The starting design was an 88-residue minibinder whose two helices lay against a largely helical surface of its target, a TetR-type transcriptional regulator C-terminal domain-containing protein from Erythrobacteraceae. All structures and binding effects described here were inferred by computation rather than observed.

Target sequence: MRDHFTLRQIPSGALRDRLRVIGEAMVAFLSREEMIRFDRRIAAETEHEPEIGAAFLAAGPHRMKRNFGMLLAAMAEAGELALDDPELAAEQFASMCKGMGDIERRFGQPNDPAYNSKRIEGAVEVFCRAYAVDKCERN

Starting binder: MSDDEELLKFLRQIFESFLEGLAIFVKILRKRVDRRLEEEEEDEEESEERPELMKEYERDLQKFREVVDEDIEEFEEELERAMRREEE

In silico complex, binder last:
Amino acid sequence: MRDHFTLRQIPSGALRDRLRVIGEAMVAFLSREEMIRFDRRIAAETEHEPEIGAAFLAAGPHRMKRNFGMLLAAMAEAGELALDDPELAAEQFASMCKGMGDIERRFGQPNDPAYNSKRIEGAVEVFCRAYAVDKCERN
Amino acid sequence: MSDDEELLKFLRQIFESFLEGLAIFVKILRKRVDRRLEEEEEDEEESEERPELMKEYERDLQKFREVVDEDIEEFEEELERAMRREEE
């Protein structure tokens, strides 16, 4: 079966491969039943005790975003990306990889691995067009 | 050291941070449940269900950590295989 479109404008295969691996790992992590159950329970407990949600975010997702932003900043220092705000870029990439799948799983819809792969490839393409040094002009 | 090895270090660090967030959530919720049980005296209907639910969450967290550790090991092996193919 012929897959998706080939992203021929991406100058470095290593950059695309690293971003794809990150997106695949993140979506696989978020798609597990244990994580989906935690996602729903954290939201429910936070409705009654906002401090519990804030503590989860500070120790987990916000720290993860900072760490991913540091990785992207290192790629920018190596000349692979042009970033104004590495943490925002990290959030943008993660959001594109998740797409509607994150919300769909929260509300009980089955995981769709084939479409997850399509989302991730699209996220890599969009991200590289926006931020890759040799192929993208953001303005 | 290769760029792939640095990527794996960051992936490990990223997922450990997320798992720590889940662990903190479970810890705080356990303290709230324990305090509520200590304050309740005679009306115990809902309080009996909460401790069993906490055991479920704690089991889910431990299971999730084990699964993530396995996934990271699989990513390491796949990258090593890809690097060997490039040398051939």

The binder's first helix ran along a hydrophobic stretch, from target Val21 and Ile22, past Phe29, Met35 and Phe38, to Ile52. Its second helix also covered target Phe29 and Phe38, and made salt bridges to target Arg32, Glu34, Arg37 and Glu45. Each candidate was made by mutating the incumbent, the best design up to that point.

The first candidate carried p.Ile24Leu, where the isoleucine rested on target Ala59. Given this mutation, the binder was predicted to bind about as well as before, and the incumbent stayed. The leucine leaned on target Ala55 instead, apparently trading one small hydrophobic contact for another.

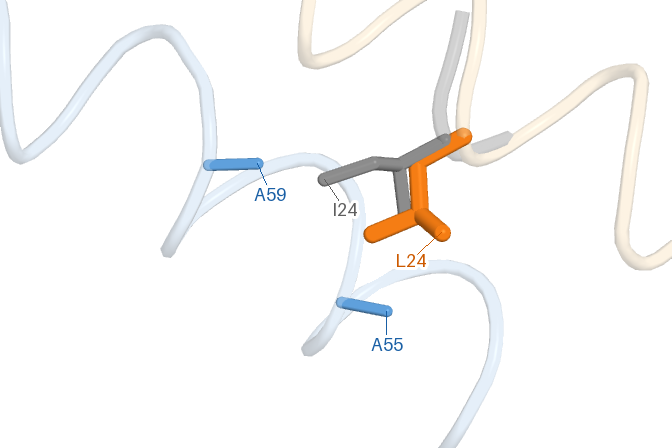
Binder p.Ile24Leu beside target Ala55 and Ala59, with the old side chain gray, the new one orange and target residues blue. Throughout, dashed lines are the polar contacts of just the one model drawn; the discussion ignores those that don't recur across predictions.

Next came p.Phe10Met, p.Leu19Phe, p.Leu29Tyr and p.Leu61Gly. The original side chains touched, respectively, target Leu71, Phe29, the Glu45 and Ile52 pair, and Phe38. Once these were introduced, the modelled interaction weakened, and they were dropped. The complex could not be placed reliably. Glycine may have cost both packing and helix stability, but its share could not be separated.

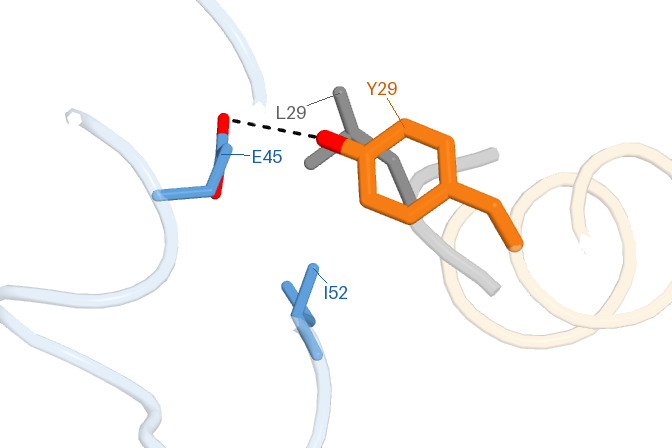
Binder p.Leu29Tyr with target Glu45 and Ile52.

Another candidate combined p.Phe10Met with p.Phe25Gly and p.Phe75Leu. Binder Phe10 touched target Leu71, Phe25 sat among target Phe38, Arg41, Ile42, Glu45 and Ile52, and Phe75 had no steady partner. Predicted binding moved downward, leaving the incumbent in place. No dependable pose emerged, though removing the well-surrounded ring at binder position 25 was a plausible cause.

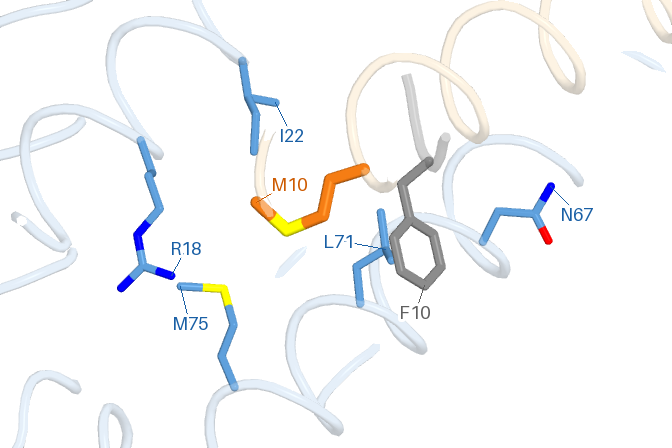
Binder p.Phe10Met with target Arg18, Ile22, Asn67, Leu71 and Met75.

The mutations p.Ser17Ala, p.Phe18Leu and p.Gly21Val fell in the middle of the first helix. The serine touched target Arg63 and hydrogen-bonded to Asn67, the phenylalanine nestled among target Phe29, Leu30, Met35, Phe56, Pro61 and Met64, and the glycine grazed target Phe56, Ala59 and Gly60. This binder was expected to bind far worse and was discarded. Its placement was uncertain. A lost hydrogen bond, a missing ring or crowding by valine could each have contributed.

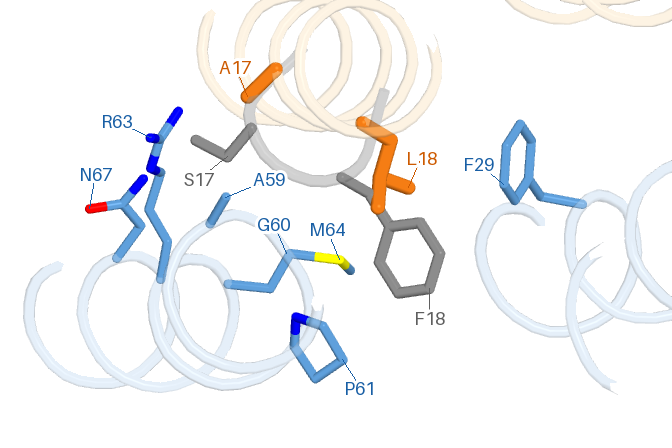
Binder p.Phe18Leu and p.Ser17Ala with target Phe29, Pro61, Arg63, Met64 and Asn67.

On the second helix, p.Phe64Leu replaced a ring lying against target Phe29, Arg32, Glu34 and Met35. With it, the computed interaction strengthened, and this candidate became the incumbent. The leucine kept those partners and also reached target Phe38, while binder Glu56 gained a salt bridge to target Arg41. A smaller, branched hydrophobe probably fitted this recess better than a flat ring.

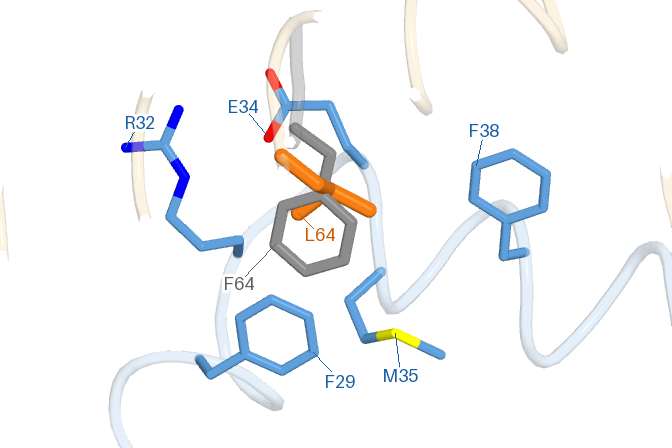
Binder p.Phe64Leu with target Phe29, Arg32, Glu34, Met35 and Phe38.

To that design were added p.Glu20Asp, p.Glu40Gly, p.Tyr57Leu and p.Glu78Tyr. Binder Glu20 formed a salt bridge with target Arg63, Tyr57 lay on target Phe38 and Arg41, and neither Glu40, in the loop, nor Glu78 made lasting contact. Modelled binding moved upward, and all four were carried forward.

The aspartate kept the bridge, the leucine kept the tyrosine's partners, the glycine remained uninvolved, and the new tyrosine brushed target Arg8 and Ile10. Target Arg41 lost salt bridges to binder Glu56 and Asp60, gained packing from binder Leu53, and had the like-charged binder Arg50 nearby. Hydrophobic cover of the arginine's stem may have mattered more than pairing its charge, although no mutation was isolated.

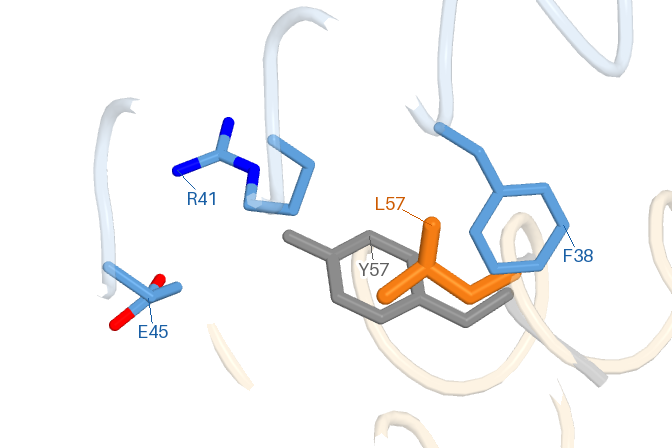
Binder p.Tyr57Leu with target Phe38, Arg41 and Glu45.

Then p.Phe25Tyr added a hydroxyl to the ring enclosed by target Phe38, Arg41, Ile42, Glu45 and Ile52. The binder was predicted to bind worse, so phenylalanine stayed. Tyrosine held the same neighbours, but binder Leu29 came away from target Glu45 and Ile52. The pocket likely had little accommodation for an extra polar atom, which may have nudged that end of the helix outward.

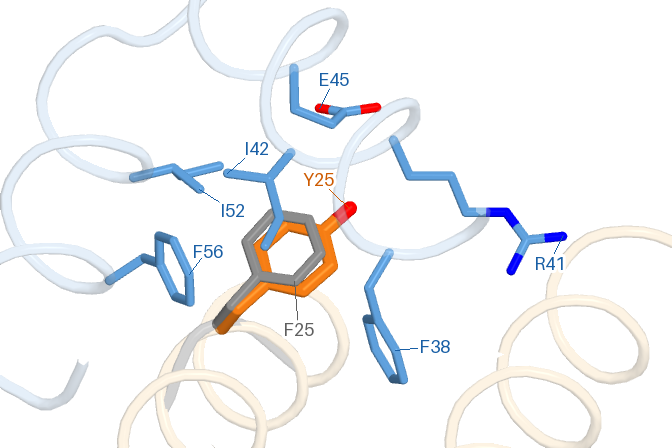
Binder p.Phe25Tyr with target Phe38, Arg41, Ile42, Glu45, Ile52 and Phe56.

The next candidate brought together p.Gln13Lys, p.Gly21Thr and p.Leu64Asn. The glutamine skimmed target Asn67, the glycine skimmed target Phe56, Ala59 and Gly60, and the leucine filled the recess between target Phe29 and Phe38. The modelled interaction weakened sharply, and the set was rejected. With no trustworthy pose, I could only suspect the polar amide in a hydrophobic recess, or the added bulk at binder position 21.

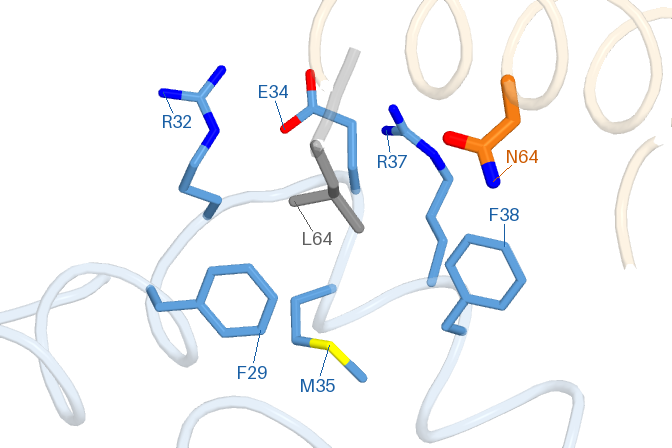
Binder p.Leu64Asn, laid onto the earlier design's pose, with target Phe29, Arg32, Glu34, Met35, Arg37 and Phe38.

The mutations p.Leu7Phe, p.Gln13Phe, p.Phe18Met and p.Phe25Leu all lay on the first helix. Binder Leu7 touched target Val21 and Ile22, Gln13 grazed target Asn67, Phe18 met target Phe29, Met35, Phe56 and Pro61, and Phe25 occupied its pocket. Computed binding moved downward, and none was kept. Binder Phe7 added target Arg18, and positions 13 and 18 kept their partners. Leu25, however, reached only target Phe38 and Ile42, and binder Ile24 lost target Ala55. An underfilled pocket seemed the likeliest explanation.

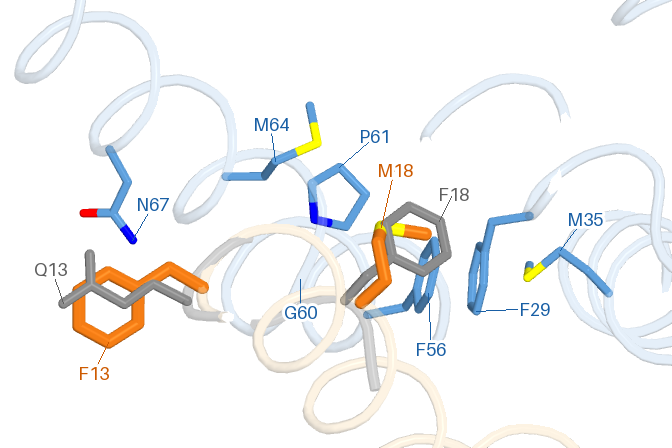
Binder p.Phe18Met and p.Gln13Phe with target Phe29, Met35, Phe56, Pro61 and Asn67.

Tried alone, p.Phe10Leu replaced a ring that by then contacted target Ile22, Asn67, Phe68 and Leu71. The binder was expected to bind essentially no differently, and the incumbent stood. Leucine reached the same residues, suggesting that this site did not need an aromatic ring.

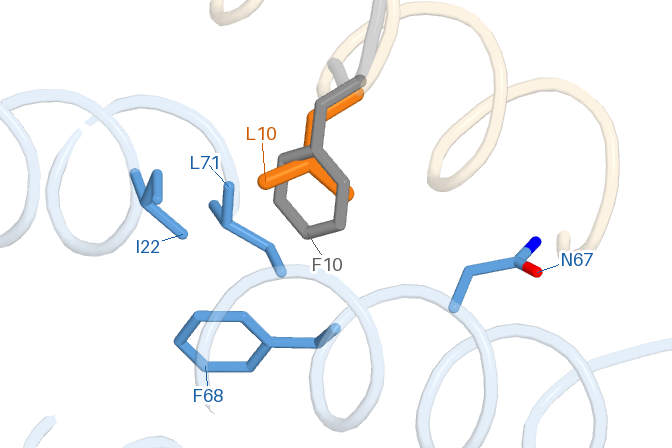
Binder p.Phe10Leu with target Ile22, Asn67, Phe68 and Leu71.

Then came p.Phe25Lys, p.Ile28Leu, p.Val68Glu and p.Asp71Phe. Binder Phe25 sat in its pocket, Ile28 lay on target Ile52, Val68 lay on target Phe29, and Asp71 just reached target His4. Once they were introduced, the predicted interaction weakened greatly, and they were set aside. No pose was convincing. Putting charges at the hydrophobic positions 25 and 68 probably exacted a heavy desolvation cost.

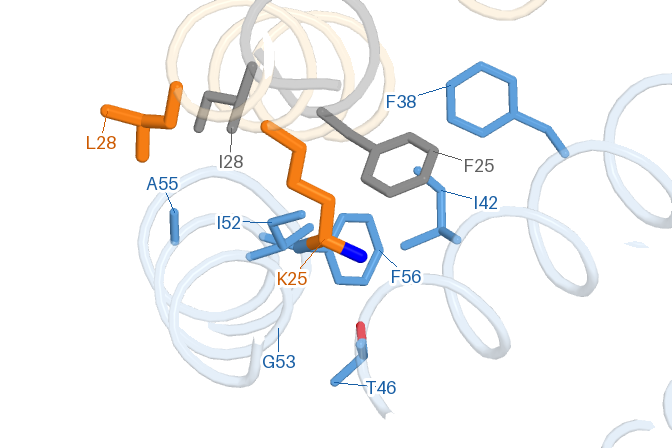
Binder p.Phe25Lys and p.Ile28Leu with target Phe38, Ile42, Ile52, Ala55 and Phe56.

A further candidate carried p.Ser2Thr, p.Ser17Asn, p.Leu61Ile and p.Asp71Glu. Binder Ser2 had no steady partner, Ser17 hydrogen-bonded to target Arg63 and Asn67 and touched Met64, Leu61 lay on target Phe38, and Asp71 grazed target His4. Modelled binding moved neither up nor down to speak of, so nothing was adopted.

Binder Thr2 stayed free, Asn17 kept only the hydrogen bond to target Asn67 along with its packing, and Ile61 kept target Phe38. Glu71 hydrogen-bonded to target His4 and the Leu7 backbone and touched Phe5, while binder Leu11 and Phe15 also met this N-terminal segment. The contacts did not explain why these additions brought no gain.

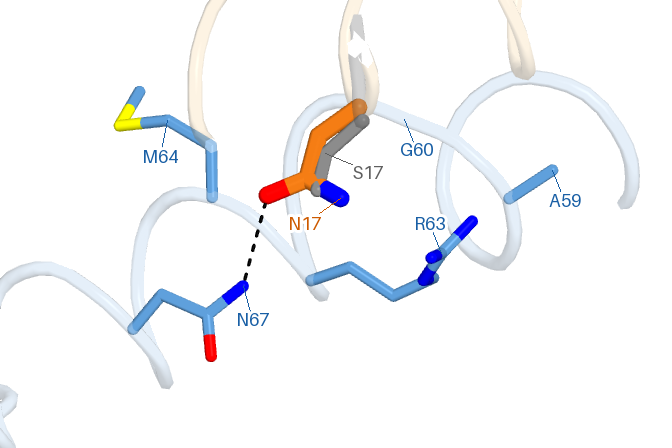
Binder p.Ser17Asn with target Ala59, Gly60, Arg63, Met64 and Asn67.

The set p.Ile14Leu, p.Val67Phe and p.Asp71Ser altered residues that touched target Met64, Arg32 and, faintly, His4, respectively. This binder was predicted to bind better and became the incumbent. Leu14 spanned target Met26 and Met64, Phe67 spread over target Ala28, Phe29 and Arg32, and Ser71 made no lasting contact. Elsewhere, binder Asp3 gained a salt bridge to target Arg18, and Ser17 stopped packing against target Arg63. Broader hydrophobic coverage plausibly drove the gain, though the credit could not be divided.

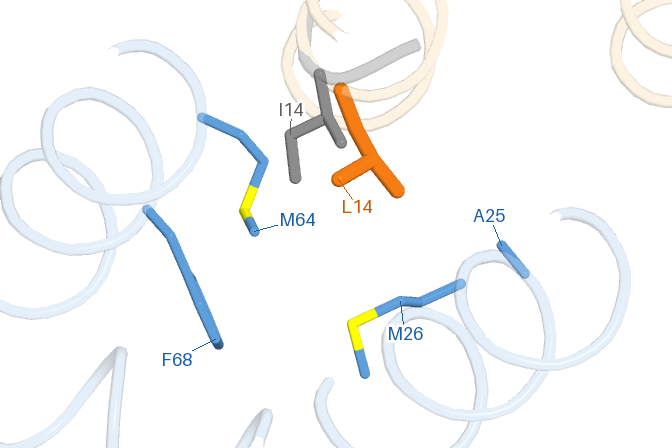
Binder p.Ile14Leu with target Ala25, Met26, Met64 and Phe68.

Next were p.Leu7Arg, p.Leu53Met, p.Leu57Gly and p.Ala82Ser. Binder Leu7 rested on target Arg18, Val21 and Ile22, Leu53 on target Arg41, and Leu57 on target Phe38 and Arg41, while Ala82 had no regular partner. The computed interaction weakened severely, and the incumbent remained. The pose shifted, with binder Arg7 only brushing target Arg18 and Gly57 only brushing target Phe38. Met53 kept its partner and Ser82 stayed free, but the bridge from binder Asp3 was lost. Stripping hydrophobic contacts from both helices, and setting arginine beside arginine, probably loosened the fit.

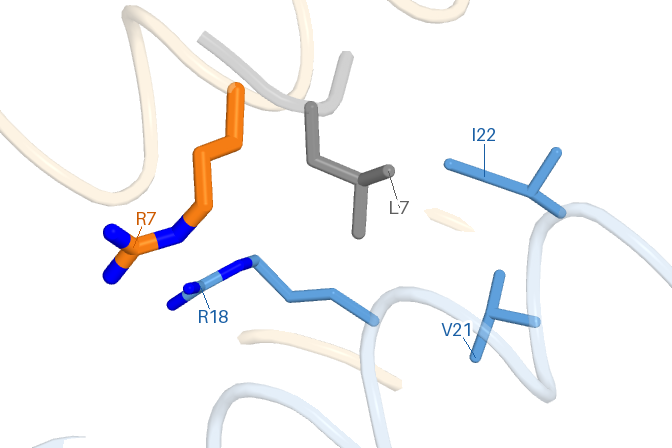
Binder p.Leu7Arg with target Arg18, Val21 and Ile22.

The mutation p.Ser17Asn returned on its own, the serine now touching target Gly60 and Met64 and hydrogen-bonding to Arg63. Predicted binding stayed roughly level, and serine was retained. Asparagine lay against target Arg63 and Met64 without that hydrogen bond, and binder Asp3 lost its bridge to target Arg18. Neither polar contact therefore looked essential.

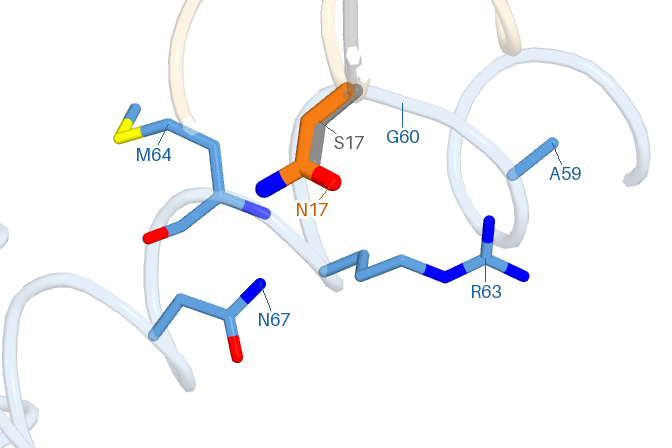
Binder p.Ser17Asn with target Ala59, Gly60, Arg63, Met64 and Asn67.

Another candidate combined p.Phe15Leu, p.Gly21Phe and p.Phe67Asp. Binder Phe15 covered target Ala25 and Phe29, Gly21 lightly touched target Phe56, Ala59 and Gly60, and Phe67 covered target Ala28, Phe29 and Arg32. The binder was expected to bind far worse, and the mutations were not kept. Leu15 held only target Phe29, Phe21 pressed on target Ile42, Phe56 and Ala59, and Asp67 was left with target Arg32, forming a salt bridge. Binder Leu14 lost target Met26, and Asp3 lost target Arg18. The new bridge probably could not repay the lost packing, and the ring at 21 may have acted as a wedge.

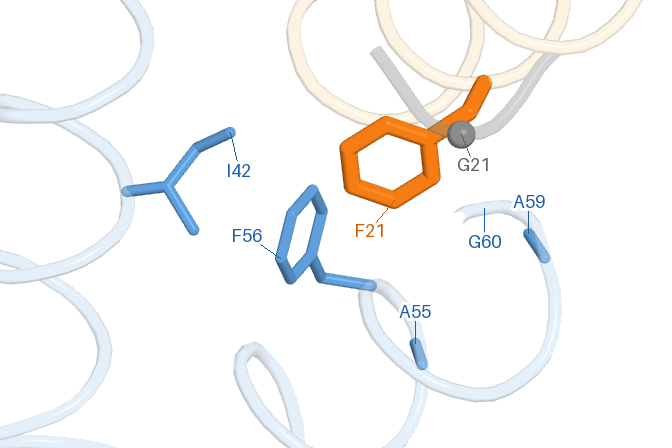
Binder p.Gly21Phe with target Ile42, Ala55, Phe56, Ala59 and Gly60.

The best design overall thus carried p.Ile14Leu, p.Glu20Asp, p.Glu40Gly, p.Tyr57Leu, p.Phe64Leu, p.Val67Phe, p.Asp71Ser and p.Glu78Tyr. It had a confidently modelled interface and was predicted to bind far better than the start.

Final binder: MSDDEELLKFLRQLFESFLDGLAIFVKILRKRVDRRLEEGEEDEEESEERPELMKELERDLQKLREFVDESIEEFEEYLERAMRREEE

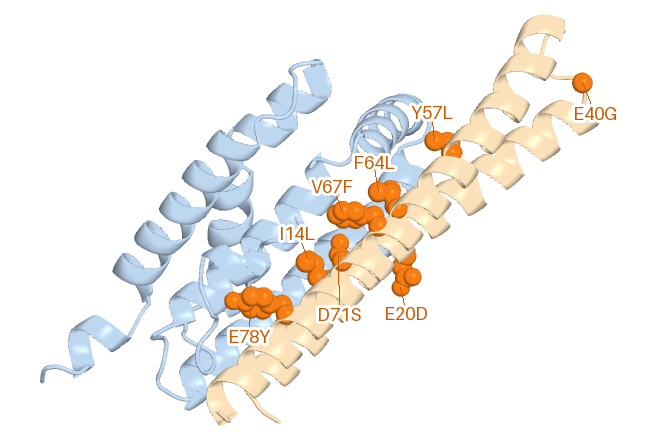
The final complex, with the target pale blue, the binder pale orange and side chains that differ from the start as orange spheres.

For this target, the predictions favored continuous hydrophobic packing from both helices. The clearest preferences, each tested alone, were phenylalanine over tyrosine at binder position 25, between target Phe38 and Ile52, and leucine over phenylalanine at 64, between target Phe29 and Phe38. Grouped mutations more tentatively supported leucine at binder positions 7, 14 and 57, phenylalanine at 15, 18 and 67, and a hydrophobe at 68. Binder positions 10 and 24 accepted leucine, and 17 took serine or asparagine. The best model also retained salt bridges from binder Asp20, Arg32, Arg50 and Asp60 to target Arg63, Glu49, Glu45 and Arg37, respectively. The predictions argued against shrinking position 25, putting charges or glycine at the hydrophobic contacts, and enlarging binder Gly21, since every candidate that gave it a side chain fared far worse, albeit always alongside other mutations.